# Fitting an antibody Fv to an acylphosphatase

An arginine set among glutamates on a helix is the most distinctive residue of this site, a positive charge in a largely acidic surface. The target is an acylphosphatase from Betaproteobacteria, and the binder is an antibody Fv. All structures and binding outcomes here are computed, not measured.

Target sequence: MINTDETSLIVRHLRIHGLVQGVYYRQSMQEQAEALEVTGWVRNRLDSTVEAMVCGTPQALERLIEWSRSGPPAAVVSQVVVSEAEGRFSVFERLDTV

Starting design: VH: QVQLQESGAELMKPGASVKLSCKTSGYTTNSLLIEWLKQRPGHGLEWVGEIVTGFNTTKYNEKFKGRATFTADTSSNMAYMQLSSLTTEDSAIYYCARWRRKGKLLEHYWGQGTSVTVSS VL: DIVMTQSPSSLSVSAGEKVTLSCKSSQSLFSSFLGANFLAWYQQKPGQAPKLLIYGATRRSSGVPDRFTGSGSGTDFTLTISSVQAEDLAVYYCQNDSASLITFGAGTKLELK

Here is the predicted structure of the unmutated complex.
Amino acid sequence: MINTDETSLIVRHLRIHGLVQGVYYRQSMQEQAEALEVTGWVRNRLDSTVEAMVCGTPQALERLIEWSRSGPPAAVVSQVVVSEAEGRFSVFERLDTV
Amino acid sequence: QVQLQESGAELMKPGASVKLSCKTSGYTTNSLLIEWLKQRPGHGLEWVGEIVTGFNTTKYNEKFKGRATFTADTSSNMAYMQLSSLTTEDSAIYYCARWRRKGKLLEHYWGQGTSVTVSS
Amino acid sequence: DIVMTQSPSSLSVSAGEKVTLSCKSSQSLFSSFLGANFLAWYQQKPGQAPKLLIYGATRRSSGVPDRFTGSGSGTDFTLTISSVQAEDLAVYYCQNDSASLITFGAGTKLELK
Repeated sequence: MINTDETSLIVRHLRIHGLVQGVYYRQSMQEQAEALEVTGWVRNRLDSTVEAMVCGTPQALERLIEWSRSGPPAAVVSQVVVSEAEGRFSVFERLDTV
Repeated sequence: QVQLQESGAELMKPGASVKLSCKTSGYTTNSLLIEWLKQRPGHGLEWVGEIVTGFNTTKYNEKFKGRATFTADTSSNMAYMQLSSLTTEDSAIYYCARWRRKGKLLEHYWGQGTSVTVSS
Repeated sequence: DIVMTQSPSSLSVSAGEKVTLSCKSSQSLFSSFLGANFLAWYQQKPGQAPKLLIYGATRRSSGVPDRFTGSGSGTDFTLTISSVQAEDLAVYYCQNDSASLITFGAGTKLELK
């Protein structure tokens, strides 16, 4: 069964730069995403960035992306690179570092 | 069903502080985004700010920053707004509200509002 | 701040008439990046909290009758009620719902003759 109403959901890829690991960034993003009913995932990268895939309405993603530019109090975010992406997700989860 | 129940009307003097509450139903452990809004007769609606529960991440409208403080207690499903240094300009109805995705649609649930009256 | 300007400030119509409410923003509410207009419409009936009608400029919220239609993009937006019902007596607000700064218009009061 194909649901033609899926056009209200979009997917974006985020790469977050700065002092963003070891500051509860992933857990904080998960709380924001759950509050906004955004699905996807977040993980640390070995290059010291945080990476995420986020799926939701444009309204929810706009709020999440704005939050991500500041992050949790201990973070110092220098840049958030956002790009178009595709994916389907049922929950928002934290993934292992790669 | 998602419901937002707000505290009762408040009569205040200038210079005082008031703490308004918003009880959410059906949520015990999940993070929630709770917005606070102000409505004065003749001045329409203003967004006061929002809180995401968990680490209690807050964002404030600059007009209220320093006077408004949001807190939440997830164990009791309560969100709070404290507004300090009240003036007669703060006399208004204050709402808590929550966005929610229902399937592919957005809904915006509002509490019934709390009337705050500030008079000498 | 993004200023939201609504017109008319009030209007009085007969049941069954088509009405058109205007909302203009001082800056574009369209994000090509996210593919959406960050514009919402609310209905507030006397003595009640506001109720979301339209989000993303054109999408009806759950339970909103299809006589309510949102249109427009960028800076110019319209709410149309194709056949006004008695229950539509309300003030209608438009809202910039961008998370960077949320602002509301002053409202349009709809009265029935």

Numbering runs sequentially along each chain, not by an antibody scheme. The arginine, target R63, initially forms salt bridges with heavy E35 and E50. Each step changes the running best and is compared with it.

## Step 1: heavy R100->H

The heavy R100->H variant's affinity probably sinks far below the running best. In CDR-H3, R100 lies against target E37 and forms a salt bridge with it. Histidine is shorter and mostly neutral, so it likely cannot maintain that pairing, though the variant has no reliable pose to check.

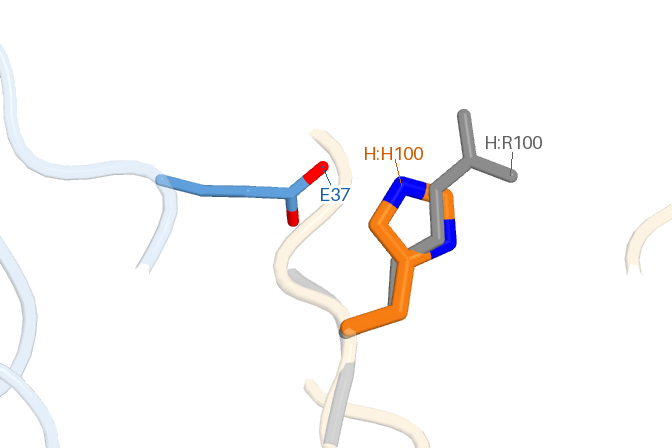
Heavy R100->H overlaid on the earlier pose near target E37, with the old side chain gray, the new one orange and target residues blue. Here and below, any dashes link polar atoms that lie close in one sampled model; the text follows the consensus of the predictions, so the two can differ.

## Step 2: heavy V52->Y

The predicted binding call for heavy V52->Y is a large loss. This CDR-H2 valine sits against target Q32 and A35 on a helix. The variant's placement is uncertain, but a tyrosine ring may be too bulky for the space.

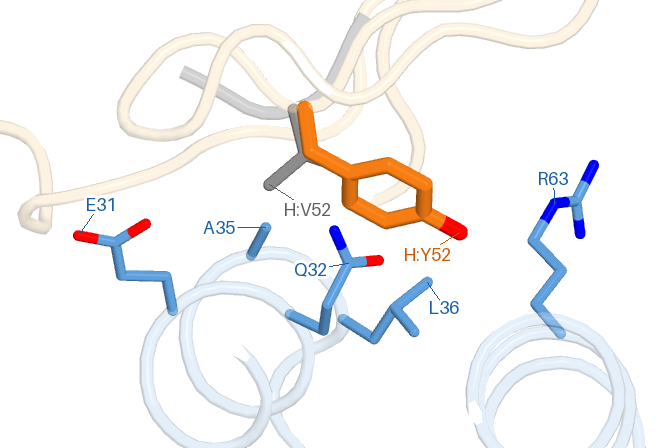
Heavy V52->Y overlaid on the earlier pose, with target E31, Q32, A35, L36 and R63.

## Step 3: heavy L105->K

Heavy L105 becomes lysine, and the computed outcome for binding is a decline. The CDR-H3 leucine has no persistent contact with the target, and the variant does not settle into a dependable pose, so the contacts offer no explanation.

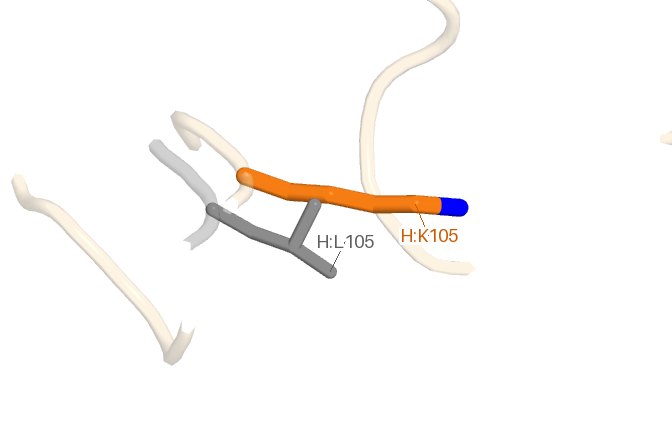
Heavy L105->K, with no target residue near enough to draw.

## Step 4: light F33->D

Introducing light F33->D greatly raises predicted affinity, and this becomes the running best. The CDR-L1 phenylalanine touches target V82 and makes a backbone hydrogen bond to target R12. Aspartate keeps the bond and gives up the V82 contact. A negative charge may suit the neighbourhood of R12 better than a hydrophobic ring, but no new salt bridge appears to account for so large a gain.

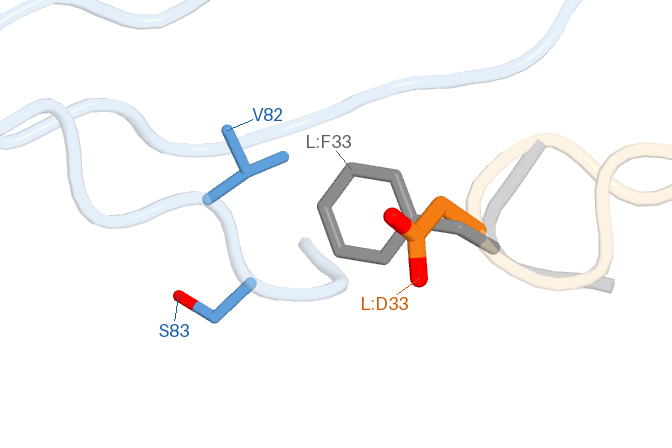
Light F33->D beside target V82 and S83.

## Step 5: heavy L33->I

The binder bearing heavy L33->I is expected to stick far worse than the running best. In CDR-H1, leucine only grazes target A35, L36 and R63, while isoleucine rests firmly on L36. Although light D33 gains a salt bridge to target R69, heavy V52 leaves target Q32 and A35, and heavy F55 leaves target Q27. Branching nearer the backbone may push CDR-H2 off its helix.

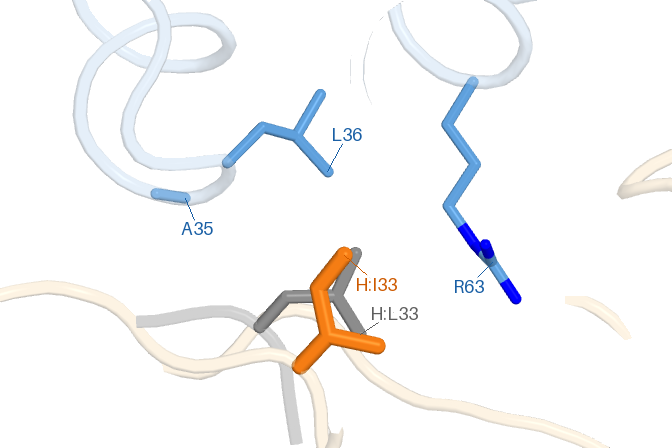
Heavy L33->I with target A35, L36 and R63.

## Step 6: heavy R100->Y

With heavy R100->Y, affinity probably falls below the running best. Tyrosine still lies against target E37 but cannot form the salt bridge, and a new contact between heavy K104 and target E6 does not compensate. Together with the histidine result, this suggests that the positive charge matters here.

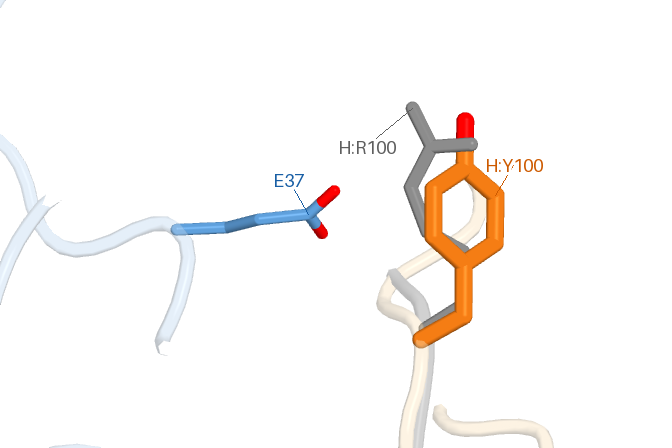
Heavy R100->Y next to target E37.

## Step 7: heavy G54->D

For heavy G54->D, the modelled call is a loss. This CDR-H2 glycine just brushes target E31, so aspartate brings one carboxylate close to another. Neighbouring heavy F55 also loses its backbone hydrogen bond to E31. Repulsion is the likely cause, perhaps compounded by losing glycine's flexibility.

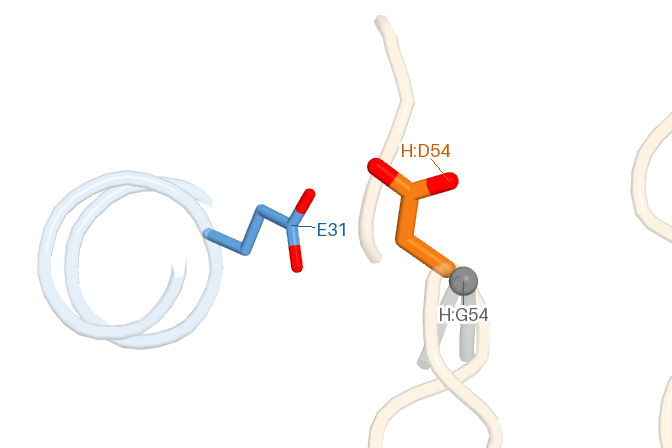
Heavy G54->D next to target E31.

## Step 8: heavy L105->K

Heavy L105->K is made again, now alongside light D33, and the predicted outcome is an improvement that is carried forward. Where leucine had no lasting contact, lysine lightly touches target D5. Adjacent heavy K104 gains a salt bridge to target E6, and heavy V52 reaches target E31.

Extra positive charge plausibly suits the target's acidic N-terminal stretch. Yet the same change was unfavourable in step 3, so any benefit seems to depend on the background, perhaps on how the Fv sits once light D33 is present.

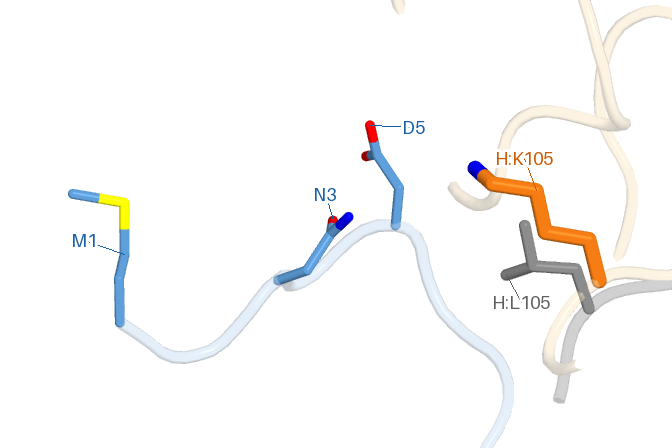
Heavy L105->K near target M1, N3 and D5.

## Step 9: heavy V52->Y

Introducing heavy V52->Y into this newer background sharply lowers computed affinity. Valine touches target E31, Q32 and A35, whereas tyrosine trades E31 for L36. Heavy F55 loses both its contact with target Q27 and its backbone hydrogen bond to E31. The ring apparently fits only by displacing the loop, consistent with step 2.

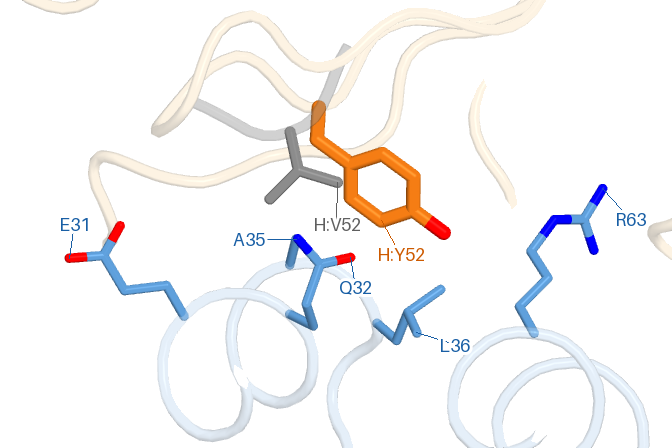
Heavy V52->Y among target E31, Q32, A35, L36 and R63.

## Step 10: heavy N30->H

The binder with heavy N30->H is predicted to stick about as well as the running best, which stays in place. Either side chain lies against target E34 from CDR-H1. Light R59 loses contact with target D5 at little apparent cost. Position 30 seems to tolerate this exchange of polar residues.

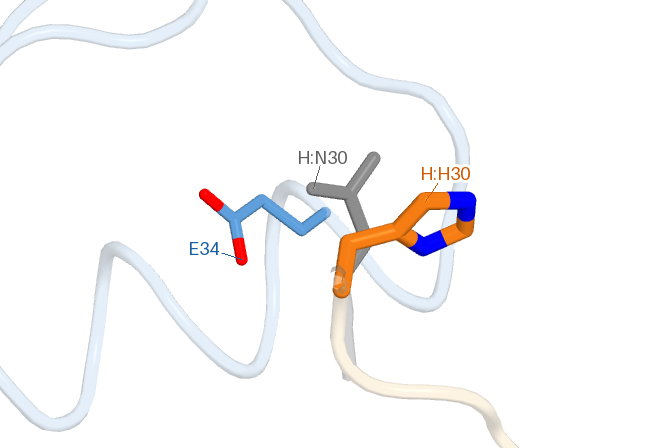
Heavy N30->H beside target E34.

## Step 11: light L34->I

The light L34->I variant's affinity probably drops below the running best. Leucine nestles against target I10, L61 and E62. Isoleucine keeps these and adds target P58 and a backbone hydrogen bond to target R12. However, light A36 leaves P58, and light S98 and A99 lose their hydrogen bonds to E62. Weaker anchoring of CDR-L3 may outweigh the gains, which include a bond from light S31 to E62.

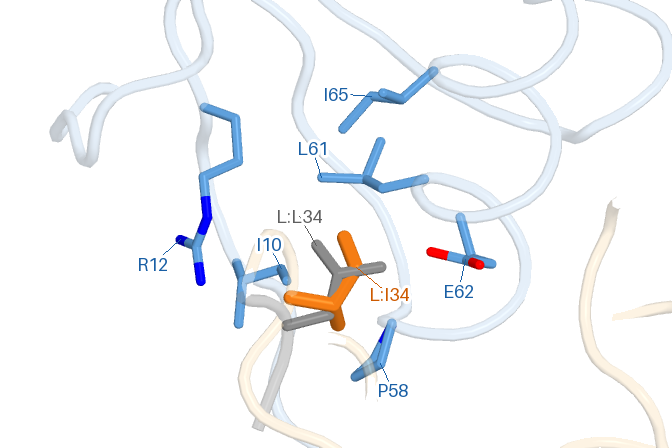
Light L34->I with target I10, R12, P58, L61, E62 and I65.

## Step 12: heavy S31->T

The predicted call for heavy S31->T is a loss. Serine touches target E31, and its backbone hydrogen bonds to that of target A35. Threonine contacts E31, E34 and A35 but lacks the bond. Farther away, heavy K104 loses its links to target E6 and T7, and light Y55 its bond to T7. An extra methyl may be enough to tilt the Fv.

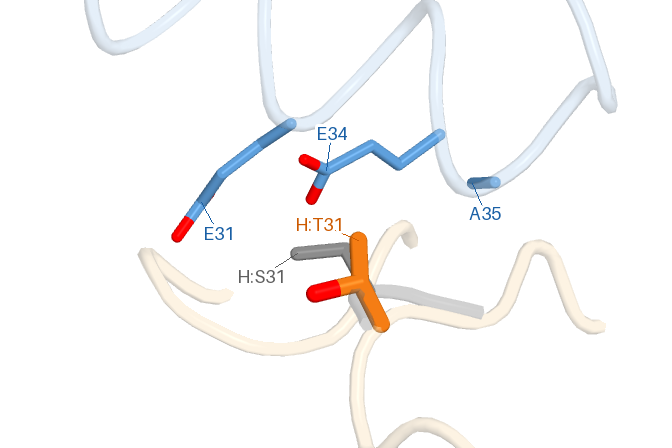
Heavy S31->T beside target E31, E34 and A35.

## Step 13: heavy K104->G

Heavy K104 is changed to glycine, and the expected outcome for binding is a decline. The lysine forms a salt bridge with target E6 and a main-chain hydrogen bond with target T7. Glycine makes only a backbone bond to target S8, and light Y55 also lets go of T7. Lost charge and a looser CDR-H3 could both contribute.

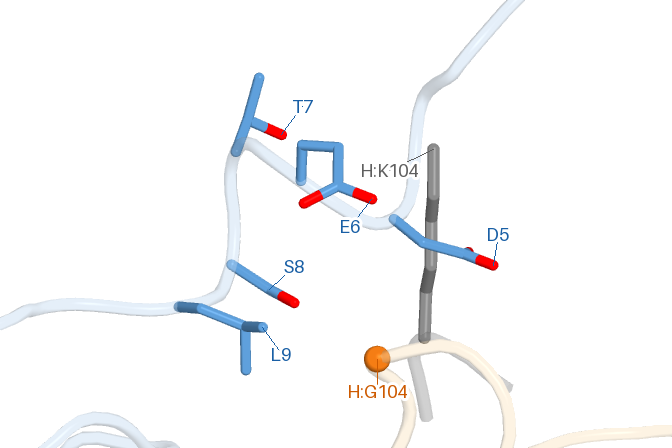
Heavy K104->G along target D5, E6, T7, S8 and L9.

## Step 14: heavy F55->T

Introducing heavy F55->T lowers modelled affinity. The CDR-H2 phenylalanine covers target Q27, S28 and E31, with a backbone hydrogen bond to E31. Threonine still touches E31 and bonds to target Q32 instead, while heavy V52 slips off E31 and A35. New polar contacts, including a salt bridge from heavy K59 to target E66, apparently cannot replace the ring's broad surface.

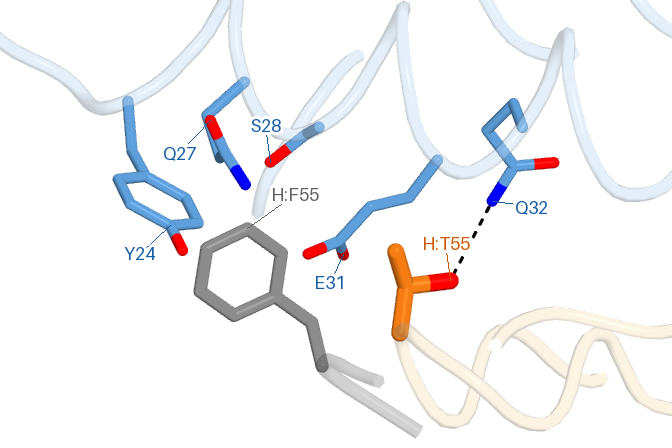
Heavy F55->T with target Y24, Q27, S28, E31 and Q32.

## Step 15: heavy S31->K

The binder carrying heavy S31->K is predicted to stick much worse than the running best. Lysine touches target E31 without forming a salt bridge, and serine's backbone bond to target A35 disappears. Heavy V52 also parts from target E31, Q32 and A35. As with threonine, size seems to be the difficulty, even with a charge complementary to the nearby glutamates.

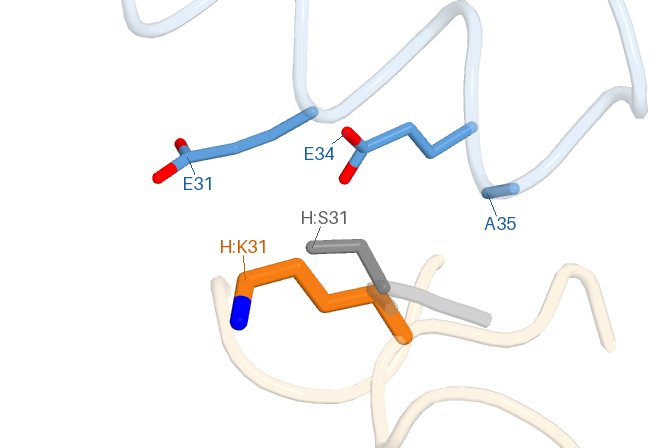
Heavy S31->K beside target E31, E34 and A35.

## Step 16: heavy R101->S

The heavy R101->S variant's affinity probably ends up below the running best. Serine preserves the backbone hydrogen bond to target E37 but not arginine's contact with target L9. The salt bridge from heavy K104 to target E6 goes too, as does light R59's contact with target D5. The long side chain may help hold CDR-H3 against the target's N-terminal stretch.

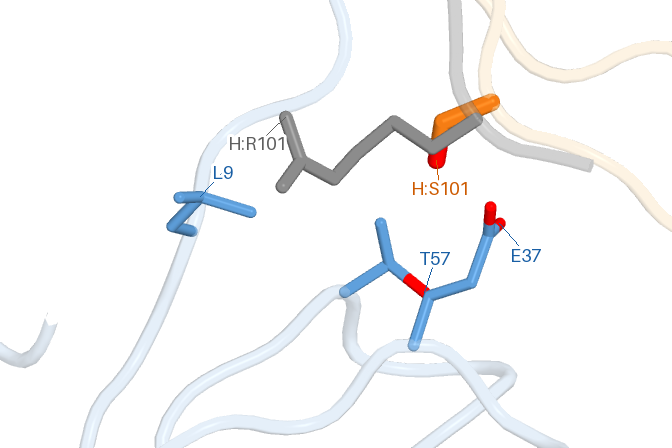
Heavy R101->S with target L9, E37 and T57.

## What this target wants from a binder

The best design overall combines light F33->D and heavy L105->K. It is predicted to bind far better than the start, with a confidently modelled interface.

Final design: VH: QVQLQESGAELMKPGASVKLSCKTSGYTTNSLLIEWLKQRPGHGLEWVGEIVTGFNTTKYNEKFKGRATFTADTSSNMAYMQLSSLTTEDSAIYYCARWRRKGKKLEHYWGQGTSVTVSS VL: DIVMTQSPSSLSVSAGEKVTLSCKSSQSLFSSDLGANFLAWYQQKPGQAPKLLIYGATRRSSGVPDRFTGSGSGTDFTLTISSVQAEDLAVYYCQNDSASLITFGAGTKLELK

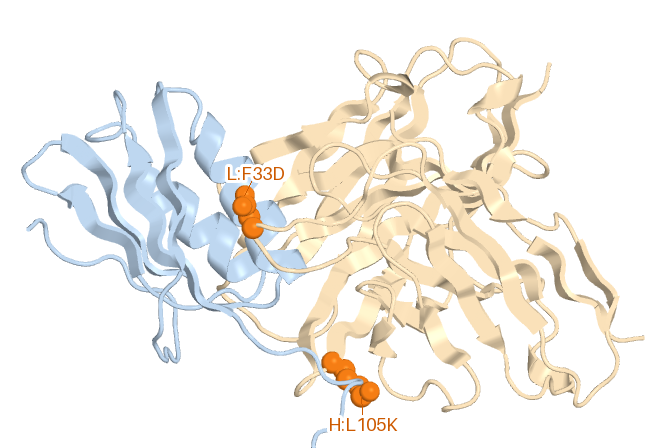
The final complex, with the target pale blue, the binder pale orange and the side chains that differ from the start as orange spheres.

The predictions favor charges matched to each patch. CDR-H3 needs heavy R100 for target E37, heavy K104 for target E6, and the long heavy R101 against target L9. Aspartate is preferred to phenylalanine at light 33, near target R12, and with it present, lysine is preferred at heavy 105. Target R63 pairs with heavy E35, heavy E50 and light D97, though these go untested.

Along the target helix from Q27 to L36, the models favor a close fit: small serine at heavy 31, leucine at heavy 33, compact valine at heavy 52, glycine at heavy 54 and an aromatic ring at heavy 55. Heavy 30 accepts asparagine or histidine. On the other helix, leucine at light 34 lies against target L61 and E62, with CDR-L3 hydrogen bonding to E62.

The predictions argue against extra bulk at heavy 31 or 52, isoleucine for leucine at heavy 33 or light 34, an acid beside target E31, and removing CDR-H3's positive side chains. Added local contacts often coincide with losses elsewhere, so each change is best judged across the whole interface.